Engineer: The target is a DUF357 domain-containing protein from the TACK group.

Target sequence: MEADLVRRGLEELIRSIDLELAKTEVRLTAIAEKFGLSSWKELENFFKRGIDNPEIDLAWAEYCYLKDRRESLLKDRERAFQLLSRG

Starting nanobody, numbered sequentially along the chain: EVQLLESGGGEVQPGGSLRLSCAASGFDFWFSMMSWYRQAPGKQREWVSTILARRITNYAESVKGRFTISRDNAKNTLYLQMSSLRAEDTAVYYCAKQNPGFNIYVARESDVDYWGQGTLVTVKP

Here is the predicted structure of the unmutated complex.
Amino acid sequence: MEADLVRRGLEELIRSIDLELAKTEVRLTAIAEKFGLSSWKELENFFKRGIDNPEIDLAWAEYCYLKDRRESLLKDRERAFQLLSRG
Amino acid sequence: EVQLLESGGGEVQPGGSLRLSCAASGFDFWFSMMSWYRQAPGKQREWVSTILARRITNYAESVKGRFTISRDNAKNTLYLQMSSLRAEDTAVYYCAKQNPGFNIYVARESDVDYWGQGTLVTVKP
């Protein structure tokens, strides 16, 4: 009975994390589209070109936040899965 | 392994200048928010300055106009140019890899991922 509540809680947490990851990816994709890139995975190489432009600087700052947010969410997701599989 | 290695500290007369450097390795320096903090003897560590992206910077009120944070991404190096130094600037200065948290324009010590070893700056009386 307590184990069922914990299992449901972890499953709900994972669904919530997956929604936040999707929102993060939507934002990353929007940034990439703004600069004519076909994938947000091209953003790092784009920023490394060193173009001196205020719009690019702001996008670079947002990318730093989104990258950190995504890494934190993936870490929490992995931890939640490990706890779920333990039990 | 993440490493942050500060250098450039030393003794200086009031009104003098120093440039601190922080060599970074073991993480993606290009896309990290970086900060300087300082701790005077017997005091709590306090935030000094943060740089985000290429040149988006912010400063503690006590150092505005006197300190300039900058970075050289090709060299993985963070800098703090200090001028018009005062006795109250005496402290150990720490390089920090800053987690931006919710508000990317506000640095919090609790959001620091990694600290350097520190470099001592002494402003003579």
């Amino acid at each position: 009975m307590e184990a069922d509540l914990v299992r449901r809680g972890l499953e709900e947490l994972i669904r919530s994390i997956d929604l936040e990851l999707a929102k993060t990816e939507v934002r990353l994709t929007a940034i990439a589209e703004k600069f004519g890139l076909s994938s947000w995975k091209e953003l790092e190489n784009f920023f490394k070109r060193g173009i001196d432009n205020p719009e690019i600087d702001l996008a670079w700052a947002e990318y730093c936040y989104l990258k950190d947010r995504r890494e934190s969410l993936l870490k929490d997701r992995e931890r939640a899965f490990q706890l779920l599989s333990r039990g | 392994e993440v490493q942050l290695l500060e250098s450039g500290g030393g003794e200086v007369q009031p009104g003098g200048s120093l440039r601190l450097s922080c060599a970074a390795s073991g993480f993606d320096f290009w896309f990290s928010m970086m900060s300087w903090y300082r701790q005077a003897p017997g005091k709590q560590r306090e935030w000094v300055s943060t740089i985000l992206a290429r040149r988006i910077t912010n400063y503690a009120e006590s150092v505005k106009g006197r300190f300039t944070i900058s970075r050289d991404n090709a060299k993985n190096t963070l800098y703090l140019q200090m001028s018009s130094l005062r006795a109250e600037d005496t402290a150990v200065y720490y390089c920090a890899k800053q987690n931006p948290g919710f508000n990317i324009y506000v640095a919090r010590e609790s959001d620091v991922d990694y600290w350097g070893q520190g470099t001592l700056v002494t402003v003579k009386p």

Analyst: Every structure and outcome here is a computed prediction, with nothing measured in a lab.

Engineer: The first step pairs L52I in the binder's CDR2 with F102E in CDR3. L52 rests against target A61 and C64, while F102 has no steady contact. What happens?

Analyst: Computed binding goes up sharply, making this the running best. I52 touches only A61, and E102 has no steady partner either. The contacts don't explain the gain, and this step can't separate the two replacements.

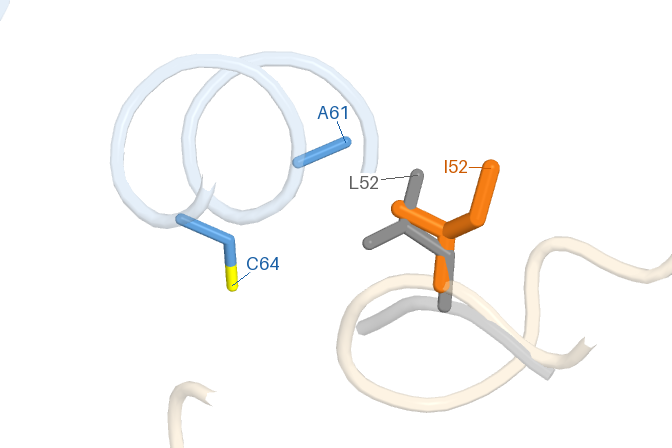
Binder L52I beside target A61 and C64, with the old side chain gray, the new one orange and target residues blue. Only one of the repeated predictions is pictured each time, with dashes for its possible hydrogen bonds; only those that persist from model to model count as bonds in the text.

Engineer: Binder W30, in CDR1, lies against target K48 and W60 and has a backbone hydrogen bond with W60. What does W30F do?

Analyst: Computed binding goes down, so W30 stays. Phenylalanine reaches both neighbors but loses the hydrogen bond, which may be the cost. Binder R55 also loses contact with target D57.

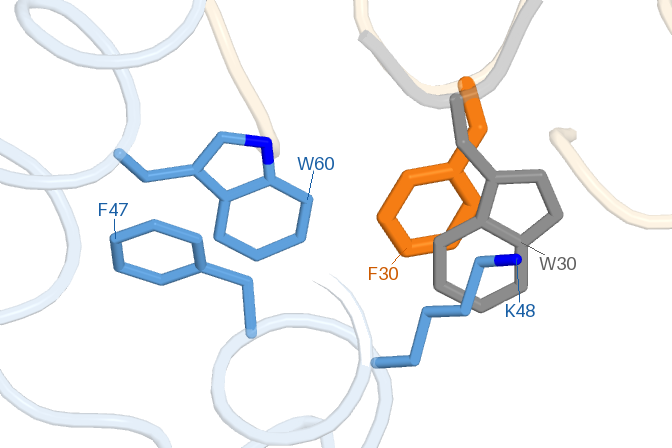
Binder W30F with target F47, K48 and W60.

Engineer: And A53D in CDR2, where the alanine sits against target W60 and A61?

Analyst: Computed binding drops steeply. The aspartate touches target W60 and D57, and probably repels the latter's negative charge. Next door, binder R54 loses its hydrogen bond to the target's I51 backbone, its salt bridge with D57 and its contact with W60. A53 is kept.

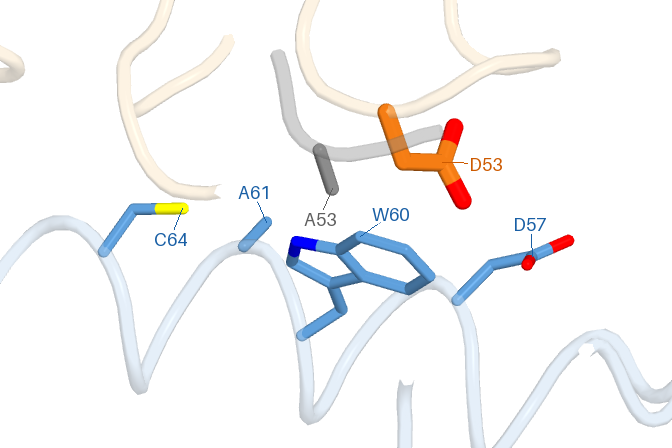
Binder A53D with target D57, W60, A61 and C64.

Engineer: N99 in CDR3 only grazes target D68. How does N99A fare?

Analyst: Computed binding goes up, and A99 joins the running best. Alanine makes no steady target contact, and binder D113 now sits near the like-charged D68, so the contacts offer no explanation.

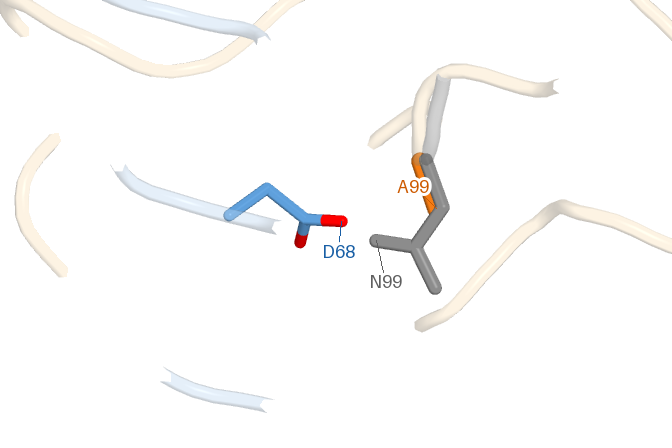
Binder N99A with target D68.

Engineer: F31 in CDR1 nestles among target E44, F47, K48, W60, Y63, C64 and K67. What about F31W?

Analyst: Computed binding is about level, so F31 stays. Tryptophan gives up C64, keeps the other neighbors and adds a hydrogen bond to E44. This helical surface seems to accept either large aromatic side chain.

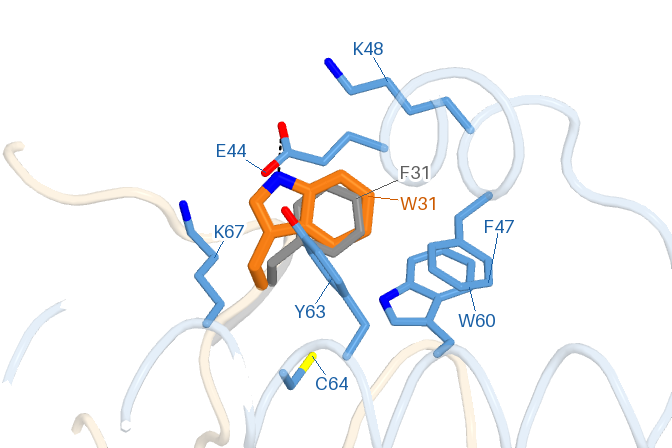
Binder F31W amid target E44, F47, K48, W60, Y63, C64 and K67.

Engineer: Binder I52 touches target A61. What follows from I52N?

Analyst: A large fall in computed binding, and I52 is retained. The nanobody can't be placed reliably on the target, so there are no new contacts to describe. A polar amide plausibly suits the nonpolar spot at A61 poorly.

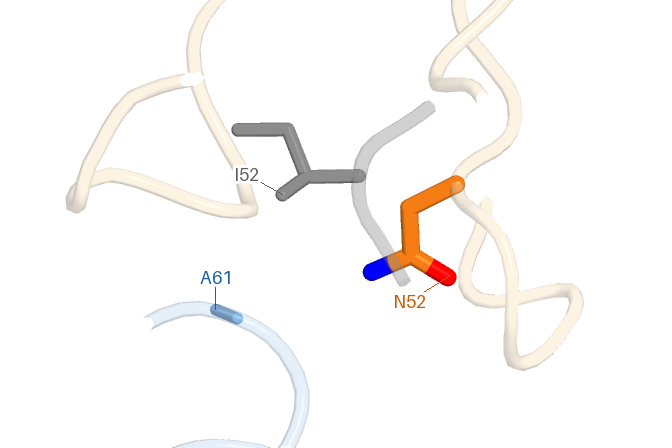
Binder I52N with target A61.

Engineer: G101 in CDR3 just brushes target Y65. What does G101T bring?

Analyst: Computed binding rises, and T101 enters the running best. Threonine itself still only brushes Y65. Elsewhere, binder E102 gains a salt bridge with target R27 and a hydrogen bond to Y65, and binder I52 reaches target C64. Binder R55 and I104 lose their contacts with target D57 and Y65, respectively. Replacing flexible glycine may settle the loop in a shape that positions E102.

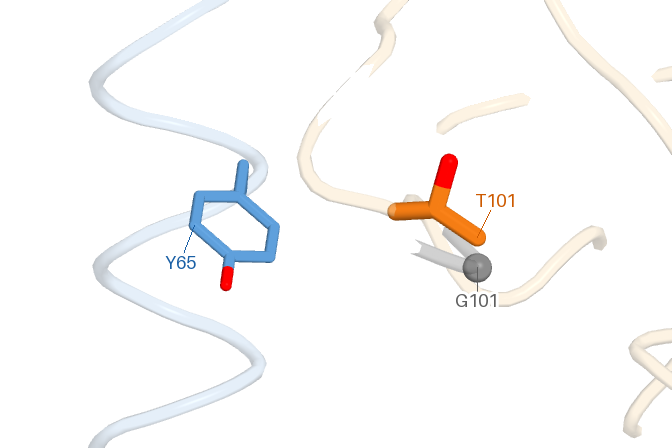
Binder G101T with target Y65.

Engineer: Suppose that threonine, with its faint touch on target Y65, is replaced in T101I?

Analyst: Computed binding hardly moves, and T101 remains. Isoleucine meets Y65 just as lightly, while binder R54 picks up target D57. Both side chains branch close to the backbone, so shape may matter more here than threonine's hydroxyl.

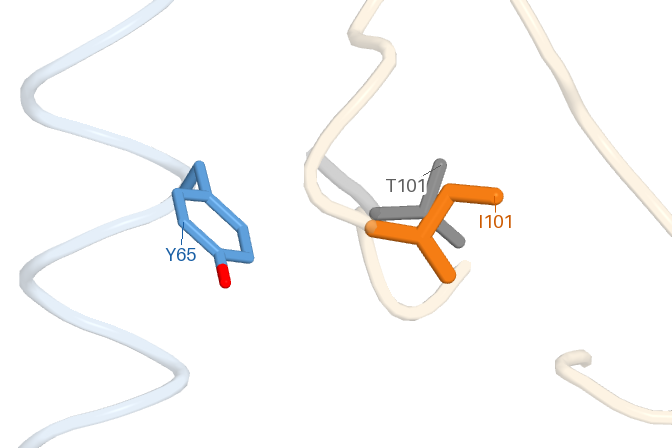
Binder T101I with target Y65.

Engineer: Back at binder F31, whose broad target contacts include F47, K48 and W60, what does F31L do?

Analyst: It sends computed binding down. Leucine holds target E44, Y63, C64 and K67 but misses F47, K48 and W60. Binder D28 also loses its salt bridge with K67, while binder W30 gains contact with E44. Leucine is probably too small to span the site, and F31 stays.

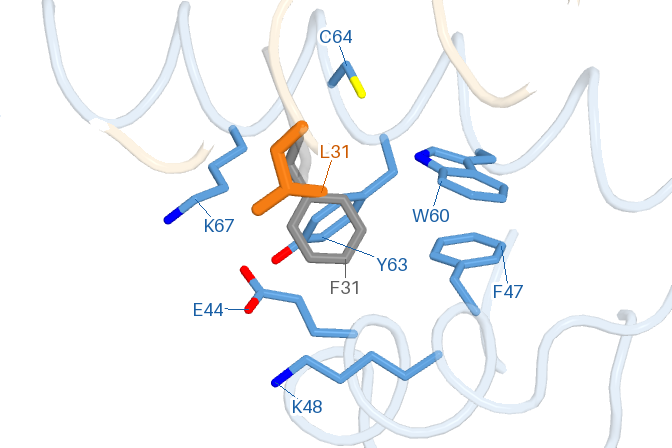
Binder F31L amid target E44, F47, K48, W60, Y63, C64 and K67.

Engineer: And F31I, replacing the same ring among the same target neighbors?

Analyst: Computed binding goes far down from the running best, which keeps F31. Isoleucine touches only target C64 and K67. Binder W30 gains target E44 but loses its hydrogen bond with W60, and binder I52 loses C64. The series suggests that this site needs the reach and flat face of an aromatic ring.

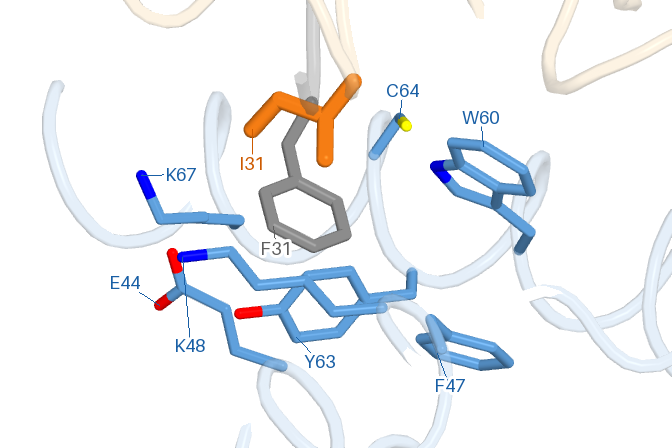
Binder F31I amid target E44, F47, K48, W60, Y63, C64 and K67.

Engineer: How about W30M? The binder's tryptophan contacts target K48 and W60, with that backbone hydrogen bond.

Analyst: Computed binding holds about steady, so W30 is carried forward. Methionine preserves both contacts and the bond, though binder F31 loses K48. Given the phenylalanine result, keeping the hydrogen bond seems more important at position 30 than having a ring.

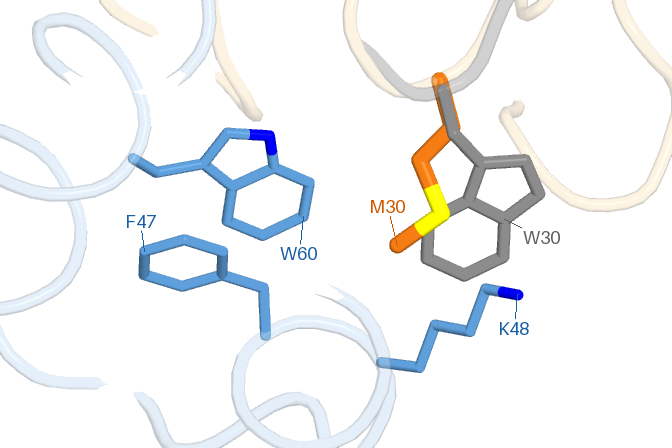
Binder W30M with target F47, K48 and W60.

Engineer: This step combines D28S and T101N. Binder D28, in CDR1, lies against target K67 in a salt bridge but is near the like-charged E44. Binder T101 skims target Y65. What is the result?

Analyst: Computed binding goes down, and neither replacement is kept. S28 scarcely reaches K67, N101 still skims Y65, and binder R54 gains contact with target D57. The lost salt bridge could be responsible, but so could the loss of threonine's branched shape.

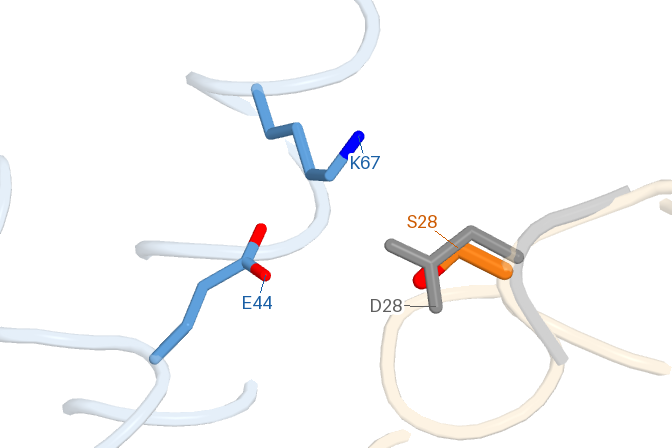
Binder D28S with target E44 and K67.

Engineer: Binder I52 now contacts target A61 and C64. What if I52L restores the starting residue?

Analyst: Computed binding falls, so isoleucine stays. Leucine touches the same pair, while binder R54 gains a salt bridge with target D52 and binder D28 fits less closely against target K67. This isolates a preference for isoleucine in the running best, perhaps because its branching fits better, though the contacts don't settle why.

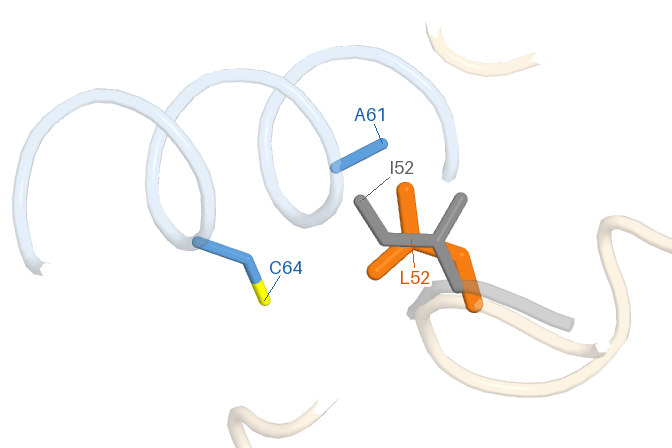
Binder I52L with target A61 and C64.

Engineer: P100 in CDR3 leans on target Y65 and D68. How does P100N compare?

Analyst: Computed binding is essentially unchanged, and P100 remains. Asparagine trades Y65 for target C64, hydrogen bonding to that residue's backbone and to D68. Contacts also shift in the other loops, with binder D28 and F31 easing away from target K67. The gains and losses may simply cancel.

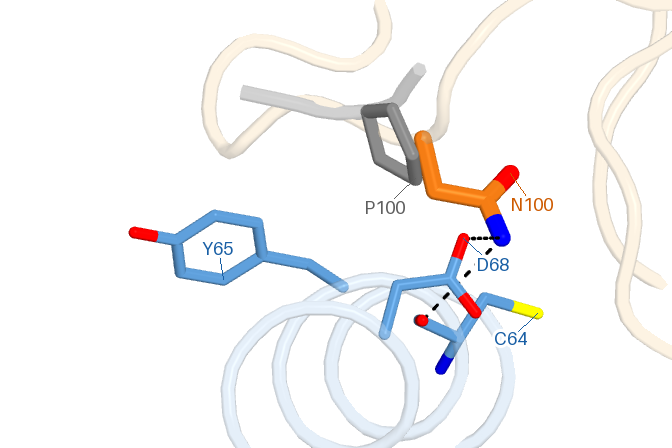
Binder P100N with target C64, Y65 and D68.

Engineer: R54 in CDR2 hydrogen bonds to the backbone of target loop residues G50 and I51, and touches target D52 and W60. What about R54L?

Analyst: That lowers computed binding, so R54 is kept. Leucine retains only W60, although binder R55 picks up D52. The likely cost is that a hydrocarbon side chain can't donate hydrogen bonds to the loop.

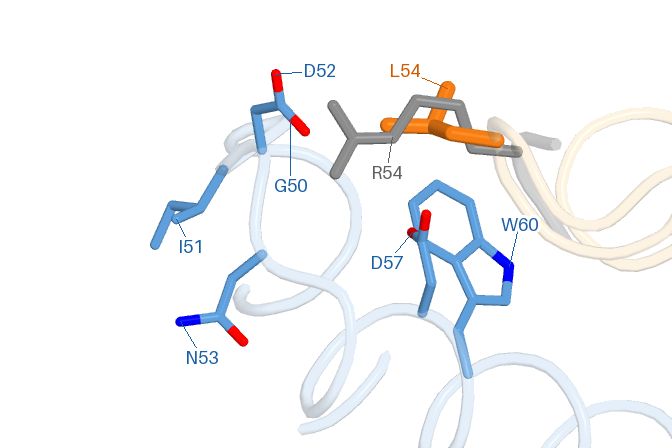
Binder R54L with target G50, I51, D52, N53, D57 and W60.

Engineer: What if W30M comes with I104F? Binder W30 has its contacts with target K48 and W60, and I104 in CDR3 touches target A61.

Analyst: Computed binding stays much the same, and the running best stands. M30 again keeps its neighbors and the backbone hydrogen bond, while F104 spreads over target A61, E62 and Y65. Since W30M alone is also neutral, the extra contact appears to add little.

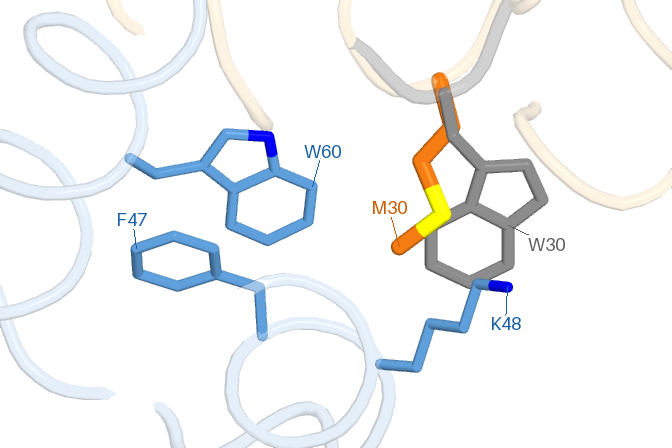
Binder W30M beside target F47, K48 and W60.

Engineer: Which design is best overall?

Analyst: The one carrying L52I, N99A, G101T and F102E. Its computed binding is far above that of the start, and its interface is predicted with confidence.

Its sequence: EVQLLESGGGEVQPGGSLRLSCAASGFDFWFSMMSWYRQAPGKQREWVSTIIARRITNYAESVKGRFTISRDNAKNTLYLQMSSLRAEDTAVYYCAKQAPTENIYVARESDVDYWGQGTLVTVKP

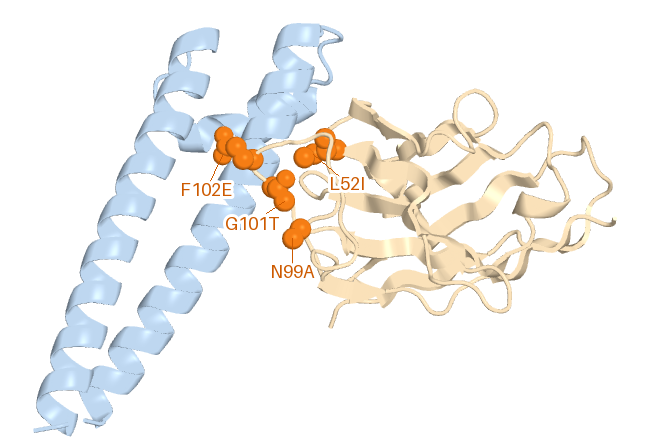
The whole final complex, with the target pale blue, the binder pale orange and side chains that differ from the start as orange spheres.

Engineer: What does this target want from a binder?

Analyst: The predictions favor nonpolar contact across the target's helical surface around W60, A61 and C64, with polar partners around it. In CDR1, binder position 31 does best with phenylalanine or tryptophan, and position 30 with tryptophan or methionine, which keep the backbone hydrogen bond. In CDR2, the preferences are isoleucine at 52, small uncharged alanine at 53, and arginine at 54 to reach the target's loop backbone.

In CDR3, they favor alanine at 99 and threonine or isoleucine at 101, although these make little direct contact, while positions 100 and 104 show some latitude. Salt bridges from binder D28 to target K67 and from binder E102 to target R27 may help, but neither residue is changed alone.

For computed binding, the things to avoid are leucine and especially isoleucine at binder position 31, phenylalanine at 30, leucine and especially asparagine at 52, leucine at 54, and a negative charge at 53 beside target D57.